An exposed strand edge poses a double chemical problem: its backbone needs hydrogen-bond partners, while nearby nonpolar side chains need cover that does not strand their charged neighbours. Such was the site on this DeoR/GlpR family DNA-binding transcription regulator from Enterobacterales. All structures and binding outcomes here were computed, and none was measured.

Target sequence: MLLRSLNVDIAFISTSSWDLEHGVSTPHEEKILVKQAVLKTARRRVLVSDSSKYGKYGMFRVCPLSSLDDIVCDSQLSPEVQQQLREHNLILHTVSI

Starting 89-residue minibinder: DPENPLVIFIEELLDEDDEEGEGKDDSLIIEFSDDDGHEFSEEEIERAIEKIEKELRKERKKDKKAQRTAKLLLKLMKPFFIEFIKENQ

Co-folded model of the target and the binder:
């Protein structure tokens, strides 16, 4: 509720679960509304998550990957997944850790 | 417009995969306002990142797994964050 009255320039969200089919998801129902509200109001939407969380999905869908502007993930994400992500309208940033 | 602050929202960075969710609201809202100076120096940006790290660790003091996850996510986010701030001043 309060978040939709904010003009957010950039939102960084994380998740324990994300993949191409289910997008960003969570096992925690209480977190859905906050994540969705900030993604709706932010001018730039960035997912920050490590590669060990890829290929999982939770009970509750938060958003499709196509609704994101950027994904920041470590470079251990498989090359196949990286290529599939580049086919979306988003920018993938890989970081060596 | 140099009078418009950058509003940065950092949403919860930790989900416990196999634990029953207690549901934590650990969102952090950061405003970069330019009261008298419009440009953020690299030192100011680094201090802001350090404050973010401190706040996220403070919220996670009792959960060592959560602290490790937050530290990893901040390490991933930091280069992007620095570049974004530099591009928007």
């Amino acid at each position: 509720m309060l978040l939709r009255s904010l003009n957010v320039d950039i939102a960084f969200i994380s998740t324990s679960s994300w993949d191409l089919e289910h997008g960003v998801s969570t096992p925690h129902e209480e977190k859905i509304l906050v994540k969705q509200a900030v993604l709706k109001t932010a001018r730039r939407r960035v997912l920050v998550s490590d590669s060990s969380k890829y290929g999982k999905y939770g009970m509750f869908r938060v958003c499709p990957l196509s609704s994101l502007d950027d994904i920041v993930c470590d470079s251990q994400l498989s090359p196949e997944v990286q290529q599939q992500l580049r086919e979306h309208n988003l920018i993938l940033h890989t970081v060596s850790i | 417009d140099p009078e418009n602050p950058l509003v940065i929202f950092i949403e919860e960075l930790l989900d416990e995969d196999d634990e029953e969710g207690e549901g934590k609201d650990d969102s952090l809202i950061i405003e970069f306002s330019d009261d008298d100076g419009h440009e953020f120096s690299e030192e100011e940006i680094e201090r802001a990142i350090e404050k973010i790290e401190k706040e996220l660790r403070k919220e996670r003091k009792k959960d060592k797994k959560a602290q490790r996850t937050a530290k990893l996510l901040l390490k991933l986010m930091k280069p992007f964050f620095i570049e974004f701030i530099k591009e928007n001043q």

The binder began with its first strand beside the target and its second helix against a largely nonpolar patch. Edits always refer to the binder.

The first trial, p.Glu11Ser + p.Leu73Met + p.Met77Glu, was predicted to bind far more weakly. No reliable pose emerged. Binder Met77 had rested on target Phe12 and Val48, where a carboxylate would probably be costly, although the accompanying edits could also have contributed.

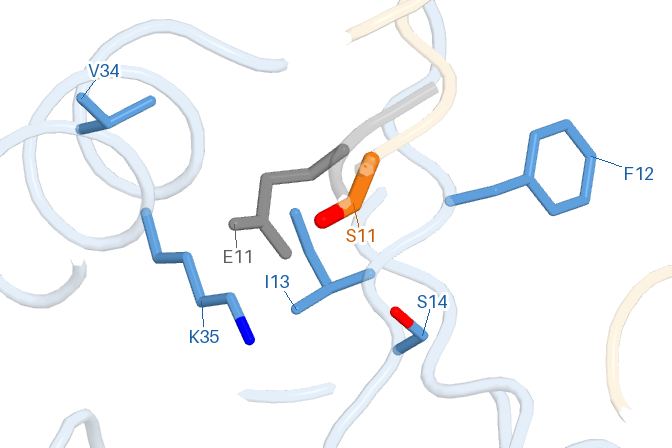
The p.Glu11Ser edit near target Phe12, Ser14 and Lys35, with the old side chain gray, the new one orange and target residues blue. The close-ups each come from a single predicted structure, whose polar contacts are dashed; the text counts only contacts that most of the models share.

The p.Asp17Tyr + p.Lys75Tyr + p.Leu76Trp variant was a far weaker binder in the prediction, with no dependable placement. Binder Leu76 had fitted against target Val48, Asp50, Asp74 and Val95, and Lys75 against target Ile97. Aromatic rings may have crowded this surface.

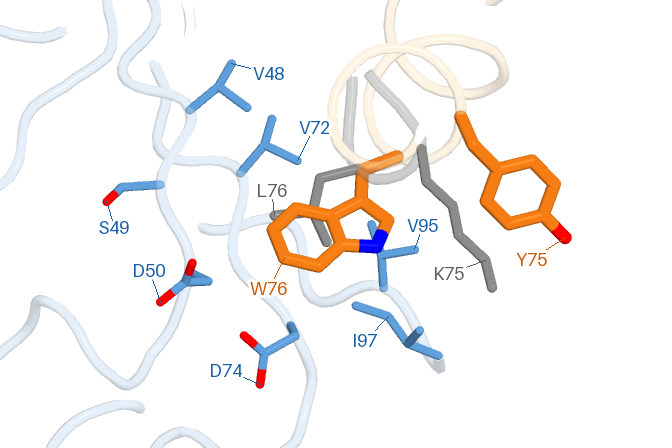
The p.Leu76Trp and p.Lys75Tyr edits near target Val48, Asp50, Val95 and Ile97.

With p.Leu6Lys + p.Glu11Asp + p.Leu76Lys, the modelled binder looked far worse and could not be placed confidently. Binder positions 6 and 11 had only grazed the target, so suspicion fell on the charge introduced at well-packed position 76.

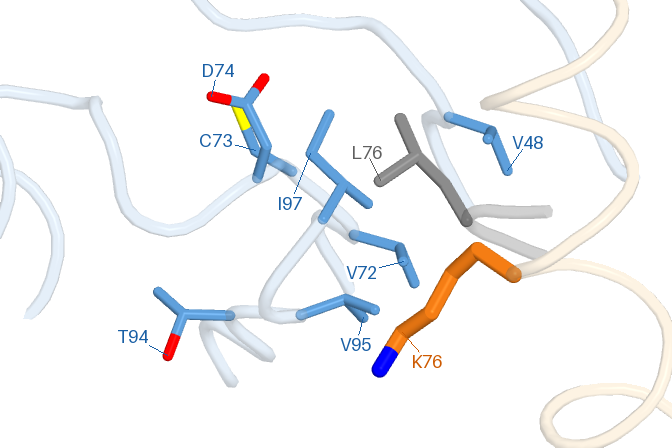
The p.Leu76Lys edit overlaid on the earlier pose, near target Val48, Asp74 and Val95.

All told, p.Ile10Arg + p.Phe84Ala was expected to bind far more weakly. Its pose was unresolved. Alanine could hardly replace binder Phe84 against target Ile10 and Arg44, and the new arginine may have been unwelcome near target Phe12.

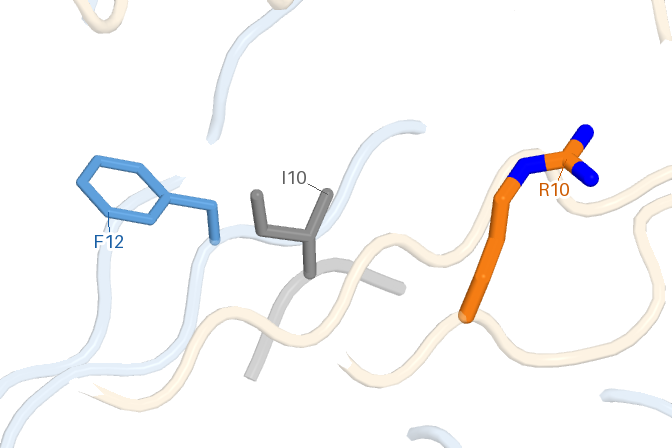
The p.Ile10Arg edit overlaid on the earlier pose, near target Phe12.

The p.Glu12Leu + p.Leu73Met + p.Phe81Lys variant was computed to be a far weaker binder, lacking a credible pose. Binder Glu12 had contacted target Ser14 and Lys31, and Leu73 had met target Ser14 and Val48. Replacing binder Phe81 with a charge beside target Phe12 was a plausible liability.

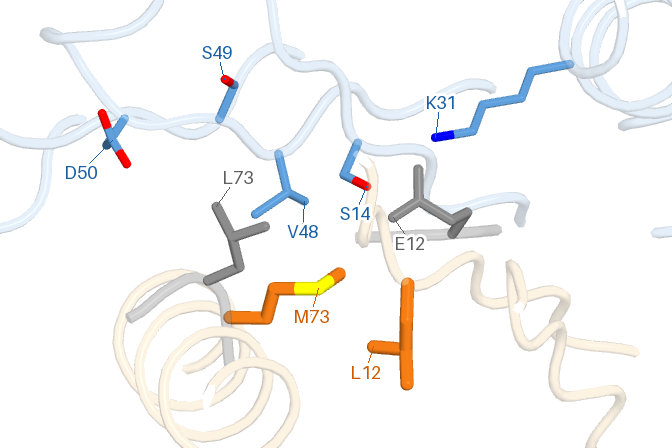
The p.Glu12Leu and p.Leu73Met edits near target Ser14, Lys31 and Val48.

In the model, p.Ile8Val + p.Gly23His + p.Phe80Ser looked like a far worse binder and found no convincing position. Binder Phe80 had filled a broad patch including target Phe12, Val46, Val72 and His93, which small, polar serine probably could not cover.

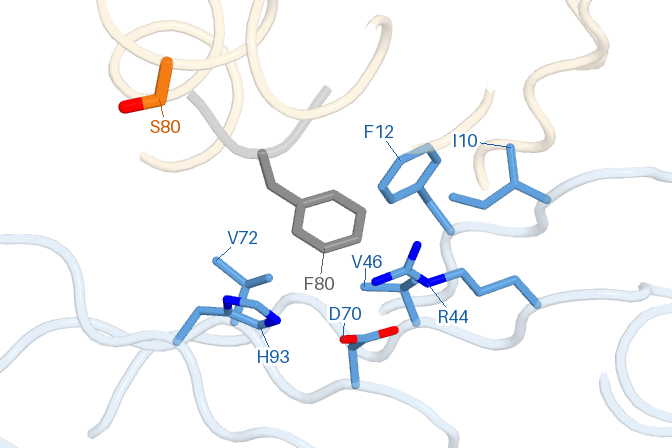
The p.Phe80Ser edit overlaid on the earlier pose, near target Phe12, Val46, Val72 and His93.

The p.Val7Thr + p.Phe84Gln variant was predicted to bind more strongly. Where valine had made little contact, binder Thr7 packed on target Val8 and paired its backbone with target Asp9 and Ile10. Binder Gln84 still covered target Ile10 and added a hydrogen bond to target Arg44. Threonine suits strands and glutamine can accept hydrogen bonds, so either could have helped. Both edits entered the working design.

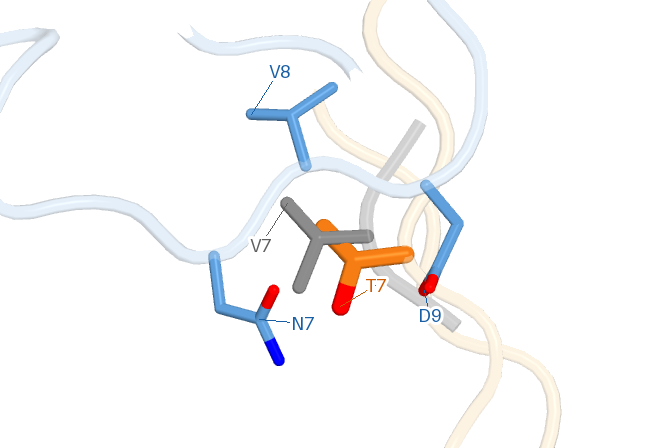
The p.Val7Thr edit beside target Asn7, Val8 and Asp9.

The p.Pro5Gly + p.Glu16Asp + p.Glu22Gln variant was about equal to the working design in predicted binding, and was not retained. Shortening binder Glu16 lost hydrogen bonds to target Ser16, Thr26 and His28 and a salt bridge to target Lys35. These loop contacts apparently counted for little, while binder positions 5 and 22 stayed largely unengaged.

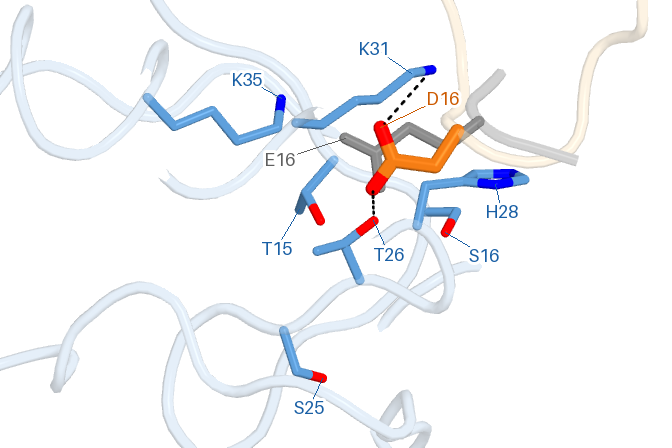
The p.Glu16Asp edit near target Ser16, Thr26, His28 and Lys35.

The p.Ile8Leu + p.Leu14Trp + p.Phe80Tyr variant looked far worse than the working design in the calculation. Binder Leu8 kept its partners, and Trp14 scarcely reached the target. Binder Tyr80 hydrogen-bonded to target Arg44 and Asp70, but Gln84 lost its own bond to that arginine. The added hydroxyl may merely have competed for a partner, which would not readily explain so large a decline.

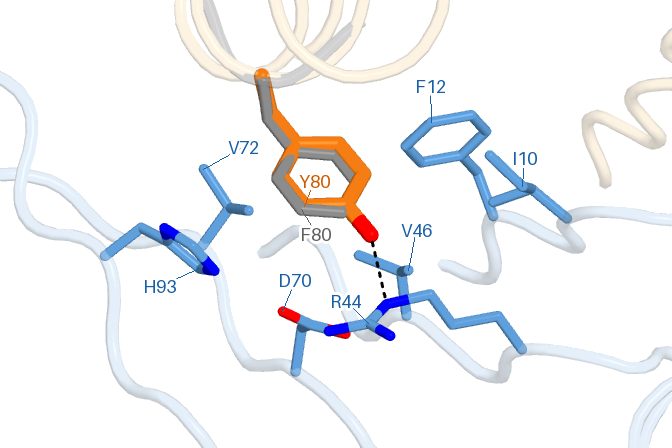
The p.Phe80Tyr edit near target Phe12, Arg44, Asp70 and His93.

Overall, p.Leu73Arg + p.Leu76Phe + p.Gln84Leu was expected to bind far more weakly, and its placement was uncertain. The edits put a charge where the binder had met target Val48, a rigid ring where it had met target Asp74 and Val95, and a side chain unable to hydrogen-bond to target Arg44. Any could have been responsible.

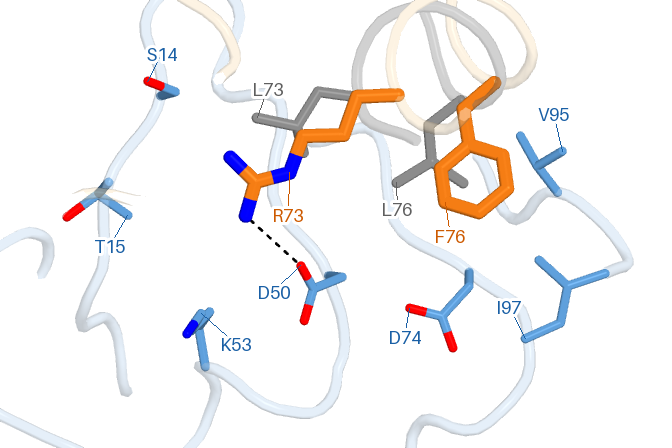
The p.Leu76Phe and p.Leu73Arg edits near target Ser14, Asp50, Asp74 and Val95.

The p.Gly23Glu + p.Met77Ile variant was a far weaker predicted binder. Binder Ile77 kept target Val48 but lost target Phe12, while Glu23 only brushed target Lys31. The pose shifted, and salt bridges to target Lys31 and Lys53 disappeared. Branched isoleucine may have fitted less well than flexible methionine.

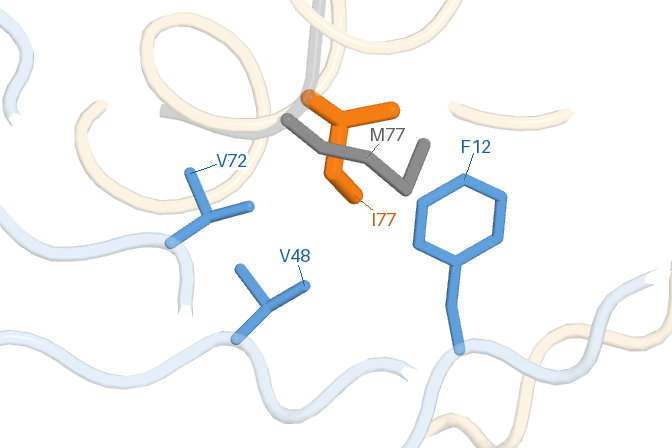
The p.Met77Ile edit near target Phe12, Val48 and Val72.

With p.Phe9Ile + p.Leu73Asp + p.Phe81Trp, the computed binder looked far worse and had no trustworthy pose. Binder Phe9 had packed on target Leu3, Ala11 and Val38 while pairing with the target's strand. Shrinking it, placing a charge near target Val48 or enlarging the ring beside target Phe12 could each have spoiled the fit.

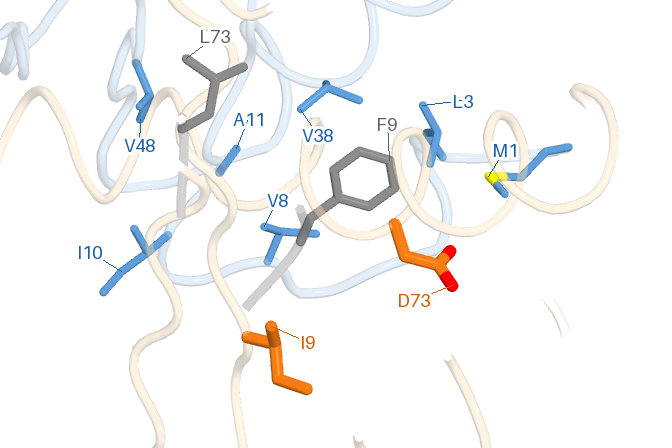
The p.Phe9Ile and p.Leu73Asp edits overlaid on the earlier pose, near target Leu3, Ala11, Val38 and Val48.

All told, p.Ile8Leu + p.Glu12Gln was predicted to bind more weakly. Binder Leu8 held target Ile10 but lost target Phe12, suggesting that isoleucine's shape suited this strand better. Neutral Gln12 also gave up the binder's salt bridge to target Lys31.

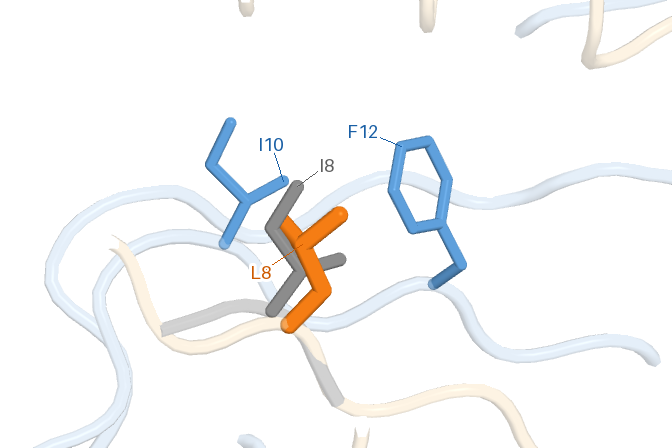
The p.Ile8Leu edit beside target Ile10 and Phe12.

The p.Asp1Asn + p.Glu12Leu + p.Leu76Met variant was modelled as a stronger binder than the working design. Binder Met76 exchanged target Asp74 and Val95 for Val72 and Cys73, perhaps because an unbranched chain could follow the surface. Binder Leu12 also forfeited the bridge to target Lys31, which was thus dispensable, while its neighbours Glu11 and Leu13 gained backbone hydrogen bonds with target Ser14. Binder Asn1 stayed clear of the target. All three edits were carried forward, their contributions unseparated.

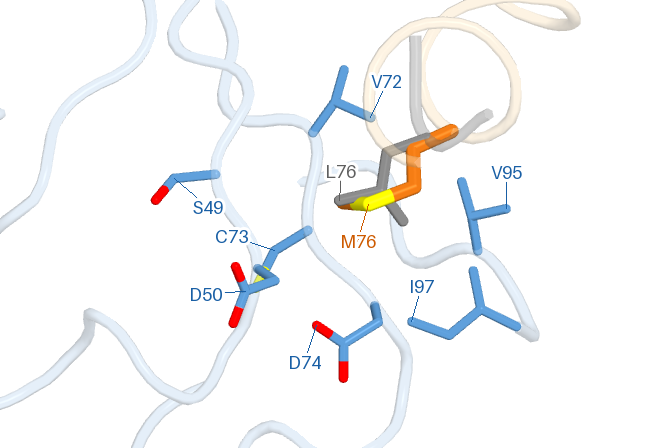
The p.Leu76Met edit near target Asp50, Val72, Cys73 and Ile97.

The p.Phe9Tyr + p.Met77Ile variant looked like a worse binder in the prediction. Binder Tyr9 preserved strand pairing but lost target Val8, and binder Glu16 came close to like-charged target Asp50. Binder Ile77 retained both target Phe12 and Val48 this time, so lost packing there could not explain the result.

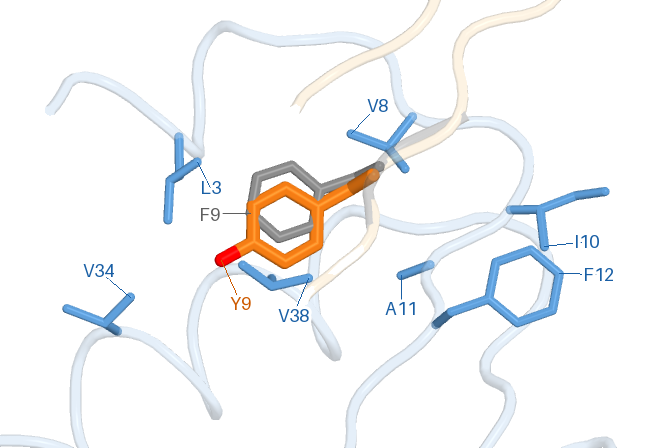
The p.Phe9Tyr edit near target Val8, Ala11 and Val38.

Taken together, p.Glu11Asp + p.Leu12Gln + p.Glu22Val was expected to weaken binding. Binder Glu22, formerly unengaged, had come to hydrogen-bond with target Ser16, Thr26 and His28 and pair with target Lys31; valine could do neither. Binder Asp11 kept the bridge to target Lys35 but lost backbone pairing with target Ser14, and the pose shifted. A new bond from binder Gln12 to that serine apparently did not compensate.

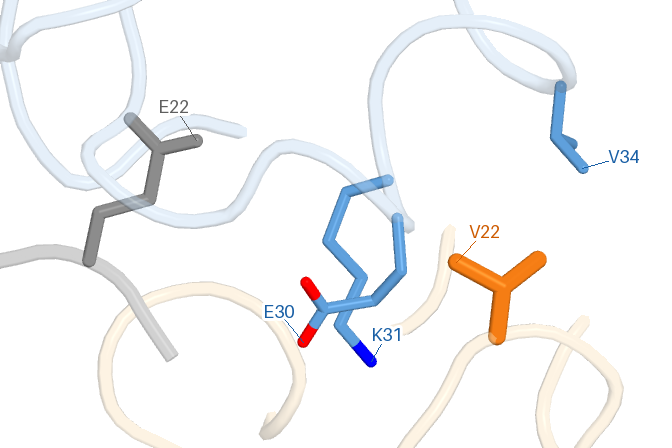
The p.Glu22Val edit near target Glu30, Lys31 and Val34, with the old binder overlaid on the new pose.

The p.Asp25Glu + p.His38Lys + p.Glu83Asp variant was a far weaker binder by prediction. Binder position 25 lost its salt bridges to target Lys31 and Lys35, and binder Glu22 lost its hydrogen bonds to target Ser16 and Thr26. The longer side chain may have disturbed the loop, though indirect effects from positions 38 and 83, both out of contact, remained possible.

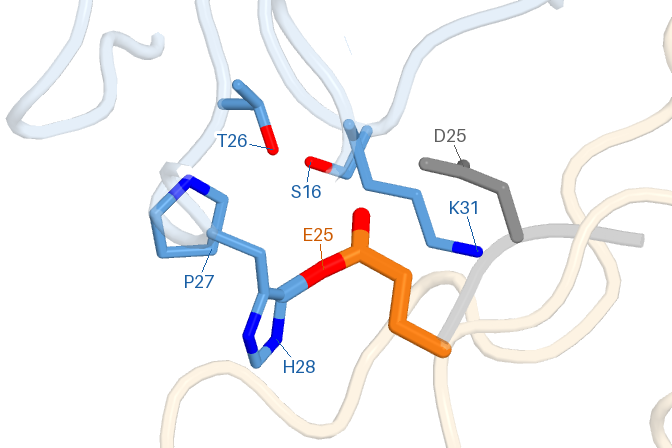
The p.Asp25Glu edit near target Ser16, Thr26 and Lys31, with the old binder overlaid on the new pose.

The best design carried p.Asp1Asn + p.Val7Thr + p.Glu12Leu + p.Leu76Met + p.Phe84Gln. It was predicted to bind far better than the starting design, with a confidently modelled interface.

Final sequence: NPENPLTIFIELLLDEDDEEGEGKDDSLIIEFSDDDGHEFSEEEIERAIEKIEKELRKERKKDKKAQRTAKLLLKMMKPFFIEQIKENQ

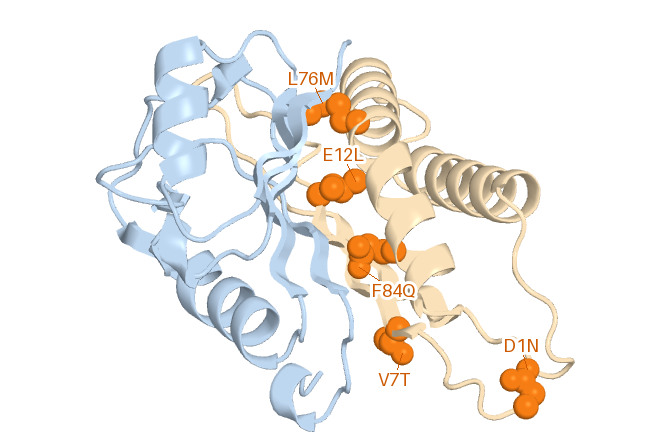
The final complex, with the target pale blue, the binder pale orange and side chains that differ from the start as orange spheres.

The predictions favored a binder strand paired with the target from Asp9 to Ser14, carrying Thr7, Ile8, Phe9 and Glu11. On the binder's helix, they favored nonpolar Leu73 and Met77 over target Val48, flexible Met76 near target Val72, Phe80 and Phe81 around target Phe12, and polar Gln84 beside target Arg44. In the binder's loop, acidic Glu22 suited target Lys31 and its polar neighbours, while Asp25 bridged target Lys31 and Lys35. Although no edit was tested alone, the predictions argued against charges on the helix's nonpolar face, aromatic bulk at binder position 76, isoleucine at 77, and shrinking or hydroxylating the rings at 9 and 80.